Q: A tyrosine on a helix bearing both greasy and acidic side chains marks this site on a HicB-like antitoxin from Enterobacterales. The binder is an antibody Fv, with heavy (HC) and light (LC) chains each numbered sequentially.

Target: MRYPVFVFMTKSGTYDGYFVDAIGCFFAGDTFDEALRDAELSFKQYMEVLAEDGGHTPAPSDEAACIDDPRLAQDNGVLAFVEIVHQA

Starting binder: VH: EVQLVQSGGGLVQPGRSLRLSCTASGFDFSDFQMSWVRQAPGKGLEWVGFINPKRRSSTTEYAASVKGRFTISRDDSKSIAYLQMNSLKTEDTAVYYCTRAYVPLRYWGQGTLVTVSS VL: DVVMTQSPLSLPVTPGEPASISCRSSQSDLYFDALISRDWYLQKPGQSPQLLIYLMSKRASGVPDRFSGSGSGTDFTLKISRVEAEDVGVYYCMQGLPFSPVTFGPGTKVDIK

The predicted pose of the binder on its target:
Amino acid sequence: MRYPVFVFMTKSGTYDGYFVDAIGCFFAGDTFDEALRDAELSFKQYMEVLAEDGGHTPAPSDEAACIDDPRLAQDNGVLAFVEIVHQA
Amino acid sequence: EVQLVQSGGGLVQPGRSLRLSCTASGFDFSDFQMSWVRQAPGKGLEWVGFINPKRRSSTTEYAASVKGRFTISRDDSKSIAYLQMNSLKTEDTAVYYCTRAYVPLRYWGQGTLVTVSS
Amino acid sequence: DVVMTQSPLSLPVTPGEPASISCRSSQSDLYFDALISRDWYLQKPGQSPQLLIYLMSKRASGVPDRFSGSGSGTDFTLKISRVEAEDVGVYYCMQGLPFSPVTFGPGTKVDIK
Repeated sequence: MRYPVFVFMTKSGTYDGYFVDAIGCFFAGDTFDEALRDAELSFKQYMEVLAEDGGHTPAPSDEAACIDDPRLAQDNGVLAFVEIVHQA
Repeated sequence: EVQLVQSGGGLVQPGRSLRLSCTASGFDFSDFQMSWVRQAPGKGLEWVGFINPKRRSSTTEYAASVKGRFTISRDDSKSIAYLQMNSLKTEDTAVYYCTRAYVPLRYWGQGTLVTVSS
Repeated sequence: DVVMTQSPLSLPVTPGEPASISCRSSQSDLYFDALISRDWYLQKPGQSPQLLIYLMSKRASGVPDRFSGSGSGTDFTLKISRVEAEDVGVYYCMQGLPFSPVTFGPGTKVDIK
């Protein structure tokens, strides 16, 4: 499933980001591509933590819901997508 | 079952050193930040420091009160986090807890008493 | 430097009655304020702390539904709809981001009157 993420360049030139649909799921990287790889790992860990409470993986928002999100414009961010493979 | 089992601790004189261990099981240890939190007798919880997971280069951060004296390390092959405490002071007297730290501090060790007394 | 305050610091309660504990963070509304974890922990006498609430309002597994968390910005609240004798202990609020230092409040001691 494809999950939308907002990615922002920091003042030091690194990248921070978060998942639109996973509150508290952060990621970071020295480059944009490293940040997206970190995002996949961070989401898997986030899901493991939620599963400990009997929680379920949130459904992804579609691109149309994200384009107009004020958080994207406010932080001069980039909308990207991360492919997550769910296991039974 | 997730478990954090602590060892080490005891009574030491000021200026001496002590190493605490926290052995983890039931989760992929290398993916998680581990934190140390202490509680002086009759006092509240005080964060001591953390060590980041391997994907964040296992970097560390420390509270100002222990920085330069305490060192946190990890052995991912053995699933153990360590707290090396050097130049101990009487104000370091506390129960020390290790925790698995990703968003919530869900799992806590049983606590290890360190008493620093002259 | 983040400073956390709690109110009240001591809370005598009567079983069956509601209780409320407030927490305030000195950290301003920065980038990802909605993503900052705001947690509540209970330390019962003689025990390690245990997680009650995380991410402002999510109840940890095994925590009774009489416990609830809410808040906005730098202010958040733990409520117990009907206090029970087993709820005695010290309640700590906590704030943190993943991979960043965490800060605890000073604690609220809840005792039976």

What kind of evidence is there?

A: Every structure and binding outcome here is computed, not measured.

Q: Would histidine in place of LC Asp29 help or hurt the interaction?

A: Neither, by prediction. Neither side chain holds a steady target contact from this spot in CDR-L1, so the starting design remains the current lead.

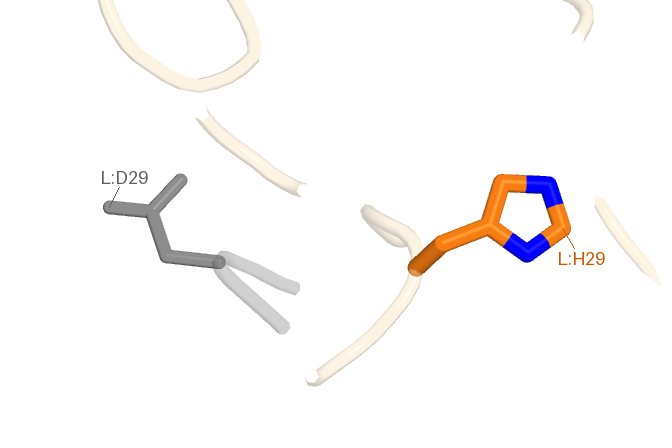
Histidine in place of LC Asp29, with the old binder overlaid on the new pose and no target residue near enough to draw; close-ups show old side chains gray, new ones orange and target residues blue. In every panel, a dashed line is a polar contact in that particular model; a bond that most other predictions lack is treated as absent in the text.

Q: Does phenylalanine in place of HC Val103 help or hurt?

A: It is predicted to help, and becomes the current lead. Valine has no steady partner, whereas the larger ring reaches from CDR-H3 to target Tyr46, probably burying more hydrophobic surface. CDR-L1 also resettles: LC Phe32 loses its contacts, while LC Ala34 meets target Tyr18 and forms a backbone hydrogen bond with target Gly24.

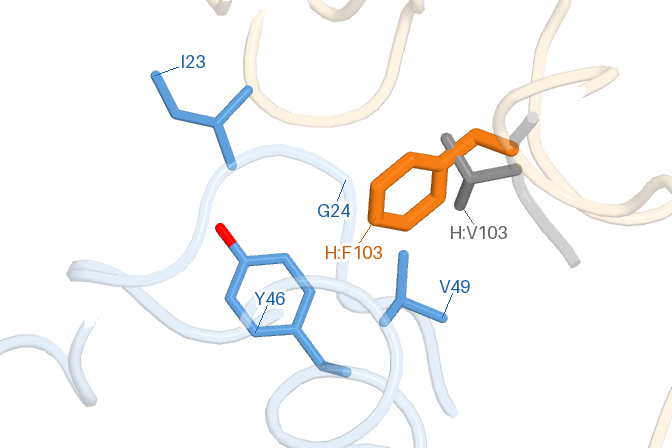
Phenylalanine in place of HC Val103, with target Ile23, Gly24, Tyr46 and Val49.

Q: Would ordering leucine in place of HC Arg56 give me a better binder?

A: No, a much worse one, the model says. This CDR-H2 arginine forms a salt bridge with target Asp38. Uncharged leucine only grazes that aspartate, and the lost pairing is a likely cause.

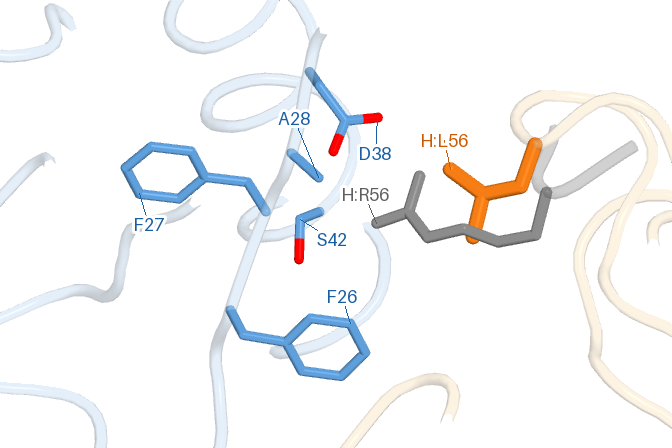
Leucine in place of HC Arg56, with target Phe26, Ala28, Asp38 and Ser42.

Q: Describe how the variant with glycine in place of LC Ala34 binds, compared with the current lead.

A: Far more weakly, as modelled. Alanine's contact with target Tyr18 and backbone bond to target Gly24 both vanish, leaving glycine brushing target Ile23. In this setting, the added flexibility may loosen CDR-L1.

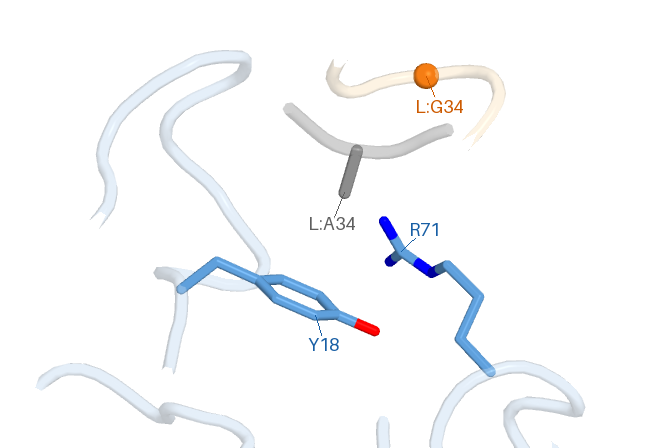
Glycine in place of LC Ala34, with target Tyr18 and Arg71.

Q: What would you expect aspartate in place of LC Ala60 to do to binding strength?

A: Probably weaken it. Alanine in CDR-L2 lies at the fringe of target Asp53. The replacement sets two negative charges close together, and they presumably repel.

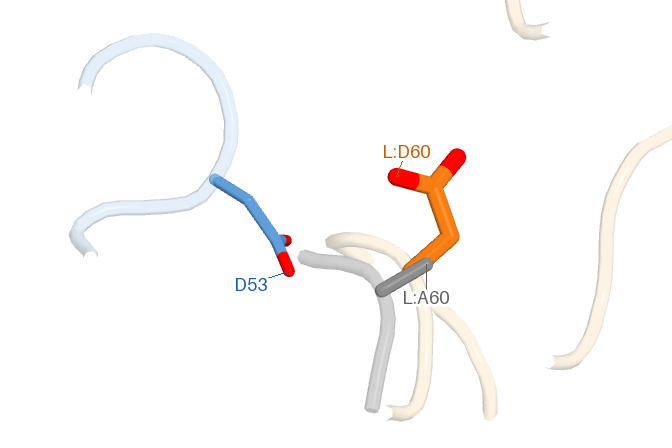
Aspartate in place of LC Ala60, with target Asp53.

Q: Would leucine in place of HC Pro104, glycine in place of LC Ala34 and methionine in place of LC Leu97 together help or hurt the interaction?

A: Help, by prediction, and all three pass into the current lead. In CDR-H3, leucine rests against target Val49, which proline hardly reaches, and HC Tyr102 gains target Gln45, Tyr46 and Val49. LC Gly34 loses target Tyr18 but this time keeps the backbone bond to target Gly24. LC position 97 has no steady contact either way. Fuller coverage of the helix is a plausible reason, but no single replacement can take the credit.

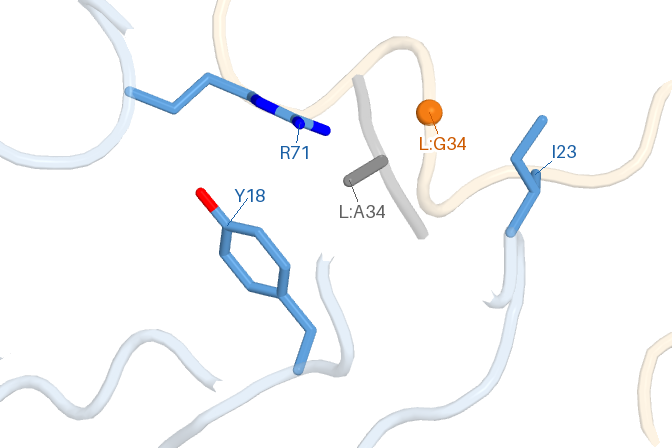
Glycine in place of LC Ala34, with target Tyr18, Ile23 and Arg71.

Q: Does asparagine in place of HC Arg56 help or hurt?

A: It hurts in the model. Asparagine is polar but short and neutral, so the salt bridge to target Asp38 disappears. Neighboring HC Arg55 also loses its hydrogen bond to target Ser42.

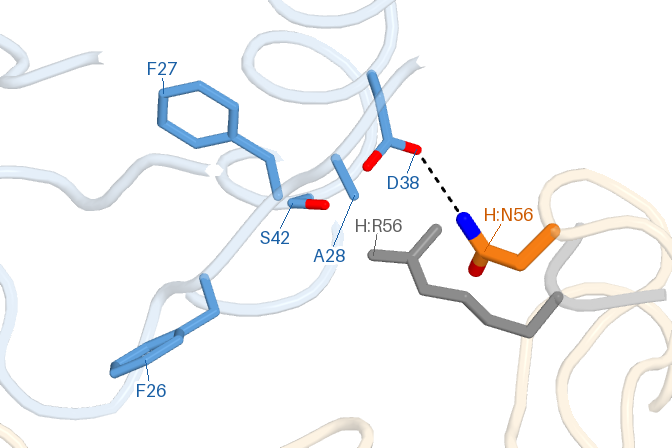
Asparagine in place of HC Arg56, with target Phe26, Ala28, Asp38 and Ser42.

Q: Would ordering methionine in place of HC Phe32 give me a better binder?

A: No, a predicted equivalent, so the current lead stands. The CDR-H1 ring lies against target Gln45 and Val49. Methionine keeps only Gln45, but another sizeable nonpolar side chain seems to suffice.

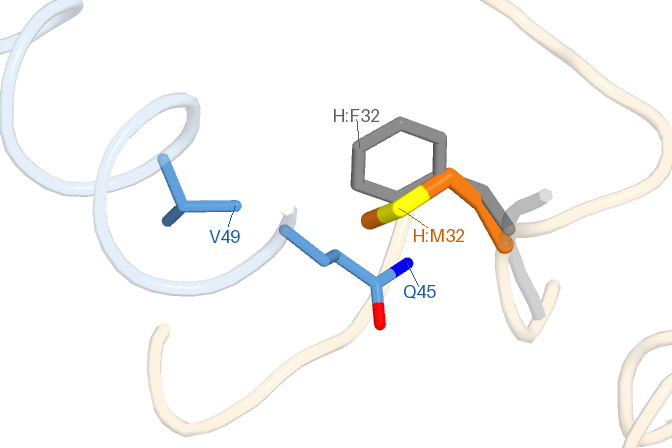
Methionine in place of HC Phe32, with target Gln45 and Val49.

Q: How does the variant with glycine in place of HC Asp31 compare?

A: It is predicted to bind more tightly, and becomes the current lead. This CDR-H1 position hydrogen-bonds to target Gln45 through its backbone, which glycine preserves. Elsewhere, LC Leu30 gains target Pro70 and Arg71. Shedding a negative charge near an acidic helix may help, though the local contacts do not explain the gain.

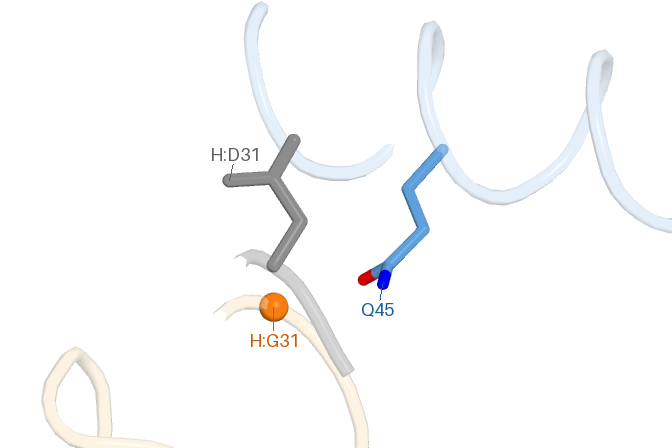
Glycine in place of HC Asp31, with target Gln45.

Q: What would you expect from glutamine in place of HC Phe32?

A: Probably much weaker binding. Glutamine trades the ring's contacts with target Gln45 and Val49 for a hydrogen bond to Gln45, and LC Gly34 loses its bond to target Gly24. Since methionine also gives up Val49 without apparent cost, polarity is the likelier problem.

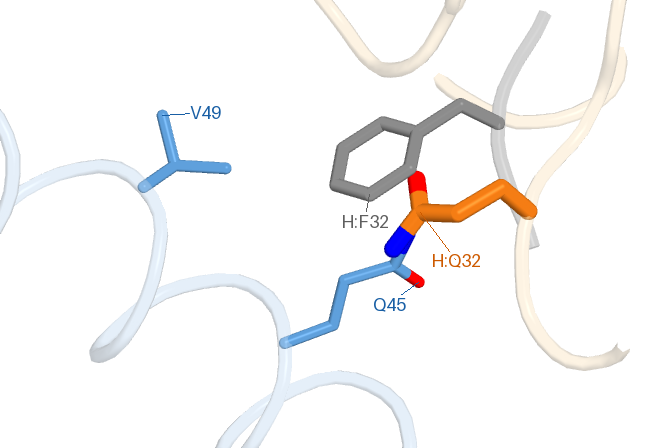
Glutamine in place of HC Phe32, with target Gln45 and Val49.

Q: Would methionine in place of HC Tyr102, glycine in place of HC Phe103 and histidine in place of LC Tyr54 help or hurt the interaction?

A: Hurt greatly, by prediction. Methionine keeps target Gln45 and Tyr46 but misses Val49. Glycine surrenders the ring's hold on target Tyr46, Val49 and Leu50, and histidine, in the framework, leaves target Leu50 and Asp53. The pose shifts. Stripping aromatic cover from the helix is the likely cause, though this step cannot apportion the blame.

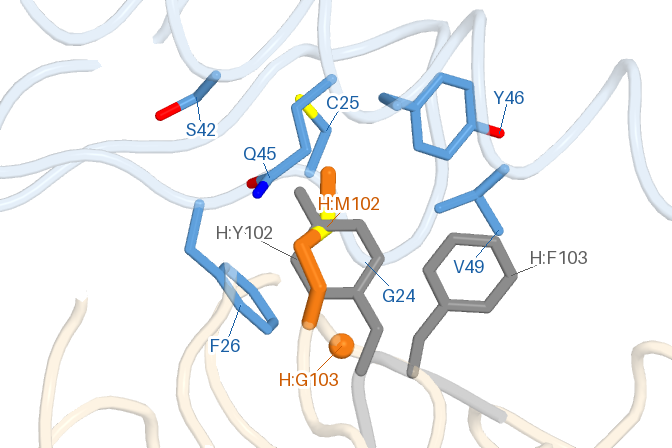
Methionine in place of HC Tyr102 and glycine in place of HC Phe103, with target Phe26, Gln45, Tyr46 and Val49.

Q: Does lysine in place of HC Arg56 help or hurt?

A: It is predicted to hurt. Lysine keeps the salt bridge to target Asp38 but lacks the contact arginine makes with target Phe26 in the current lead. LC Leu30 also leaves target Pro70 and Arg71. Charge alone seems insufficient, and arginine's reach and flat tip may matter too.

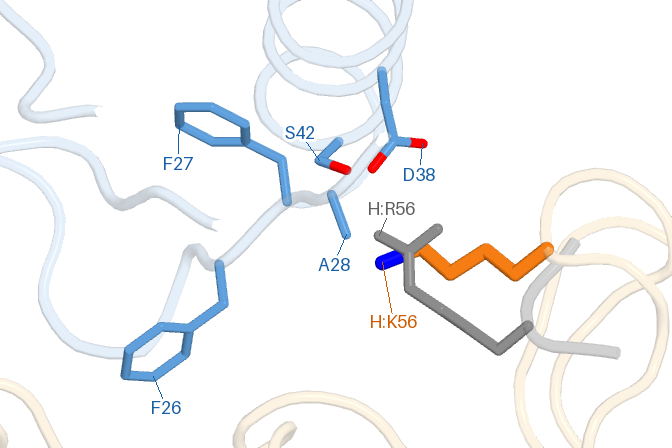
Lysine in place of HC Arg56, with target Phe26, Ala28, Asp38 and Ser42.

Q: Would ordering aspartate in place of HC Tyr107 give me a better binder?

A: No, a far worse one, as computed. The CDR-H3 tyrosine leans against target Glu52, while aspartate confronts it with a like charge. The pose shifts, perhaps through repulsion, and HC Phe103 loses target Tyr46, Val49 and Leu50.

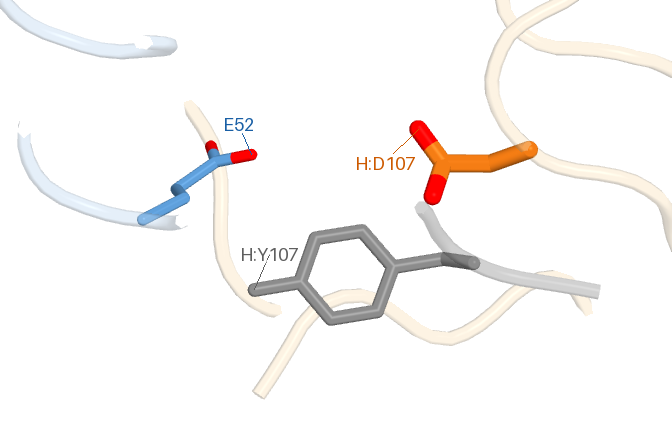
Aspartate in place of HC Tyr107, with target Glu52.

Q: Describe binding with histidine in place of LC Asp29, isoleucine in place of LC Leu35 and glycine in place of LC Pro98.

A: It is modelled as weaker than the current lead's. LC Asp29 by now hydrogen-bonds to target Gln74, and histidine drops that bond. Isoleucine keeps leucine's contacts with target Tyr18 and Phe26 and adds a backbone bond to target Gly24. Glycine in CDR-L3 only skims Gly24, where proline sits snugly. With gains and losses mixed, the contacts single out no cause.

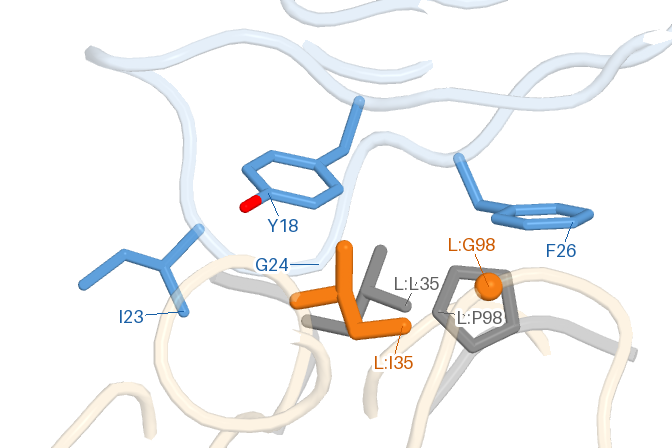
Isoleucine in place of LC Leu35 and glycine in place of LC Pro98, with target Tyr18, Ile23, Gly24 and Phe26.

Q: What would you expect from aspartate in place of HC Gly31, valine in place of HC Phe103 and glutamine in place of LC Pro98?

A: Probably weaker binding. Aspartate keeps the backbone bond to target Gln45, but valine meets target Gly24 instead of Tyr46, Val49 and Leu50. Glutamine exchanges proline's contact with Gly24 for a hydrogen bond to the backbone of target Phe26. The two HC replacements undo earlier predicted gains, which may account for the result. Glutamine's own effect is unknown.

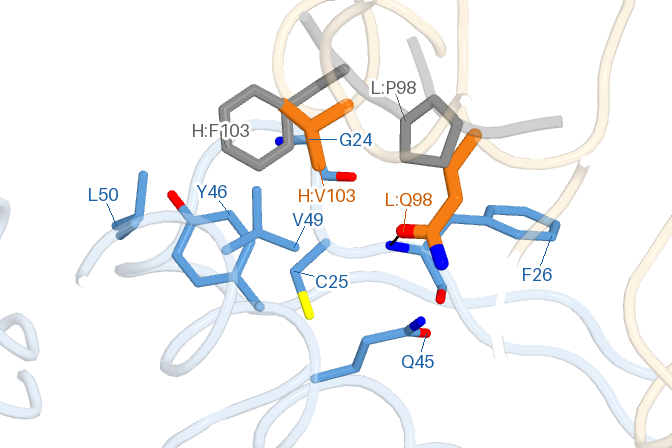
Valine in place of HC Phe103 and glutamine in place of LC Pro98, with target Gly24, Phe26, Tyr46, Val49 and Leu50.

Q: Which design is best overall?

A: The current lead, carrying HC Gly31, Phe103 and Leu104 with LC Gly34 and Met97. It is predicted to bind far better than the start, with a confidently modelled interface.

Its sequence: VH: EVQLVQSGGGLVQPGRSLRLSCTASGFDFSGFQMSWVRQAPGKGLEWVGFINPKRRSSTTEYAASVKGRFTISRDDSKSIAYLQMNSLKTEDTAVYYCTRAYFLLRYWGQGTLVTVSS VL: DVVMTQSPLSLPVTPGEPASISCRSSQSDLYFDGLISRDWYLQKPGQSPQLLIYLMSKRASGVPDRFSGSGSGTDFTLKISRVEAEDVGVYYCMQGMPFSPVTFGPGTKVDIK

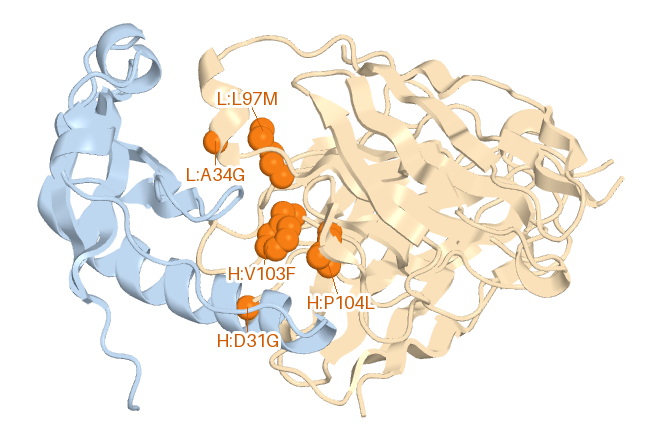
The whole final complex, with the target pale blue, the binder pale orange and side chains that differ from the start as orange spheres.

Q: What does this target want from a binder?

A: The predictions favor large hydrophobic side chains over the target helix bearing Gln45, Tyr46, Val49 and Leu50. HC Phe103 has the clearest support, flanked by HC Tyr102 and Leu104. HC position 32 suits phenylalanine or methionine, and HC position 31 does better with glycine than aspartate.

Arginines answer the target's acids: HC Arg55 and Arg56 pair with Asp38, HC Arg100 with Glu52, and HC Arg106 with Asp53. Of these, only position 56 is varied, and arginine beats every alternative tried. LC Tyr31, Leu35 and Phe99 cover the target strands around Tyr18 and Phe26, while LC position 34 bonds to the backbone of target Gly24.

The predictions disfavor acidic side chains beside target Glu52 or Asp53, glutamine at HC position 32, and loss of the aromatic rings covering the helix. Glycine at LC position 34 fares badly alone and appears tolerable only alongside its companion replacements.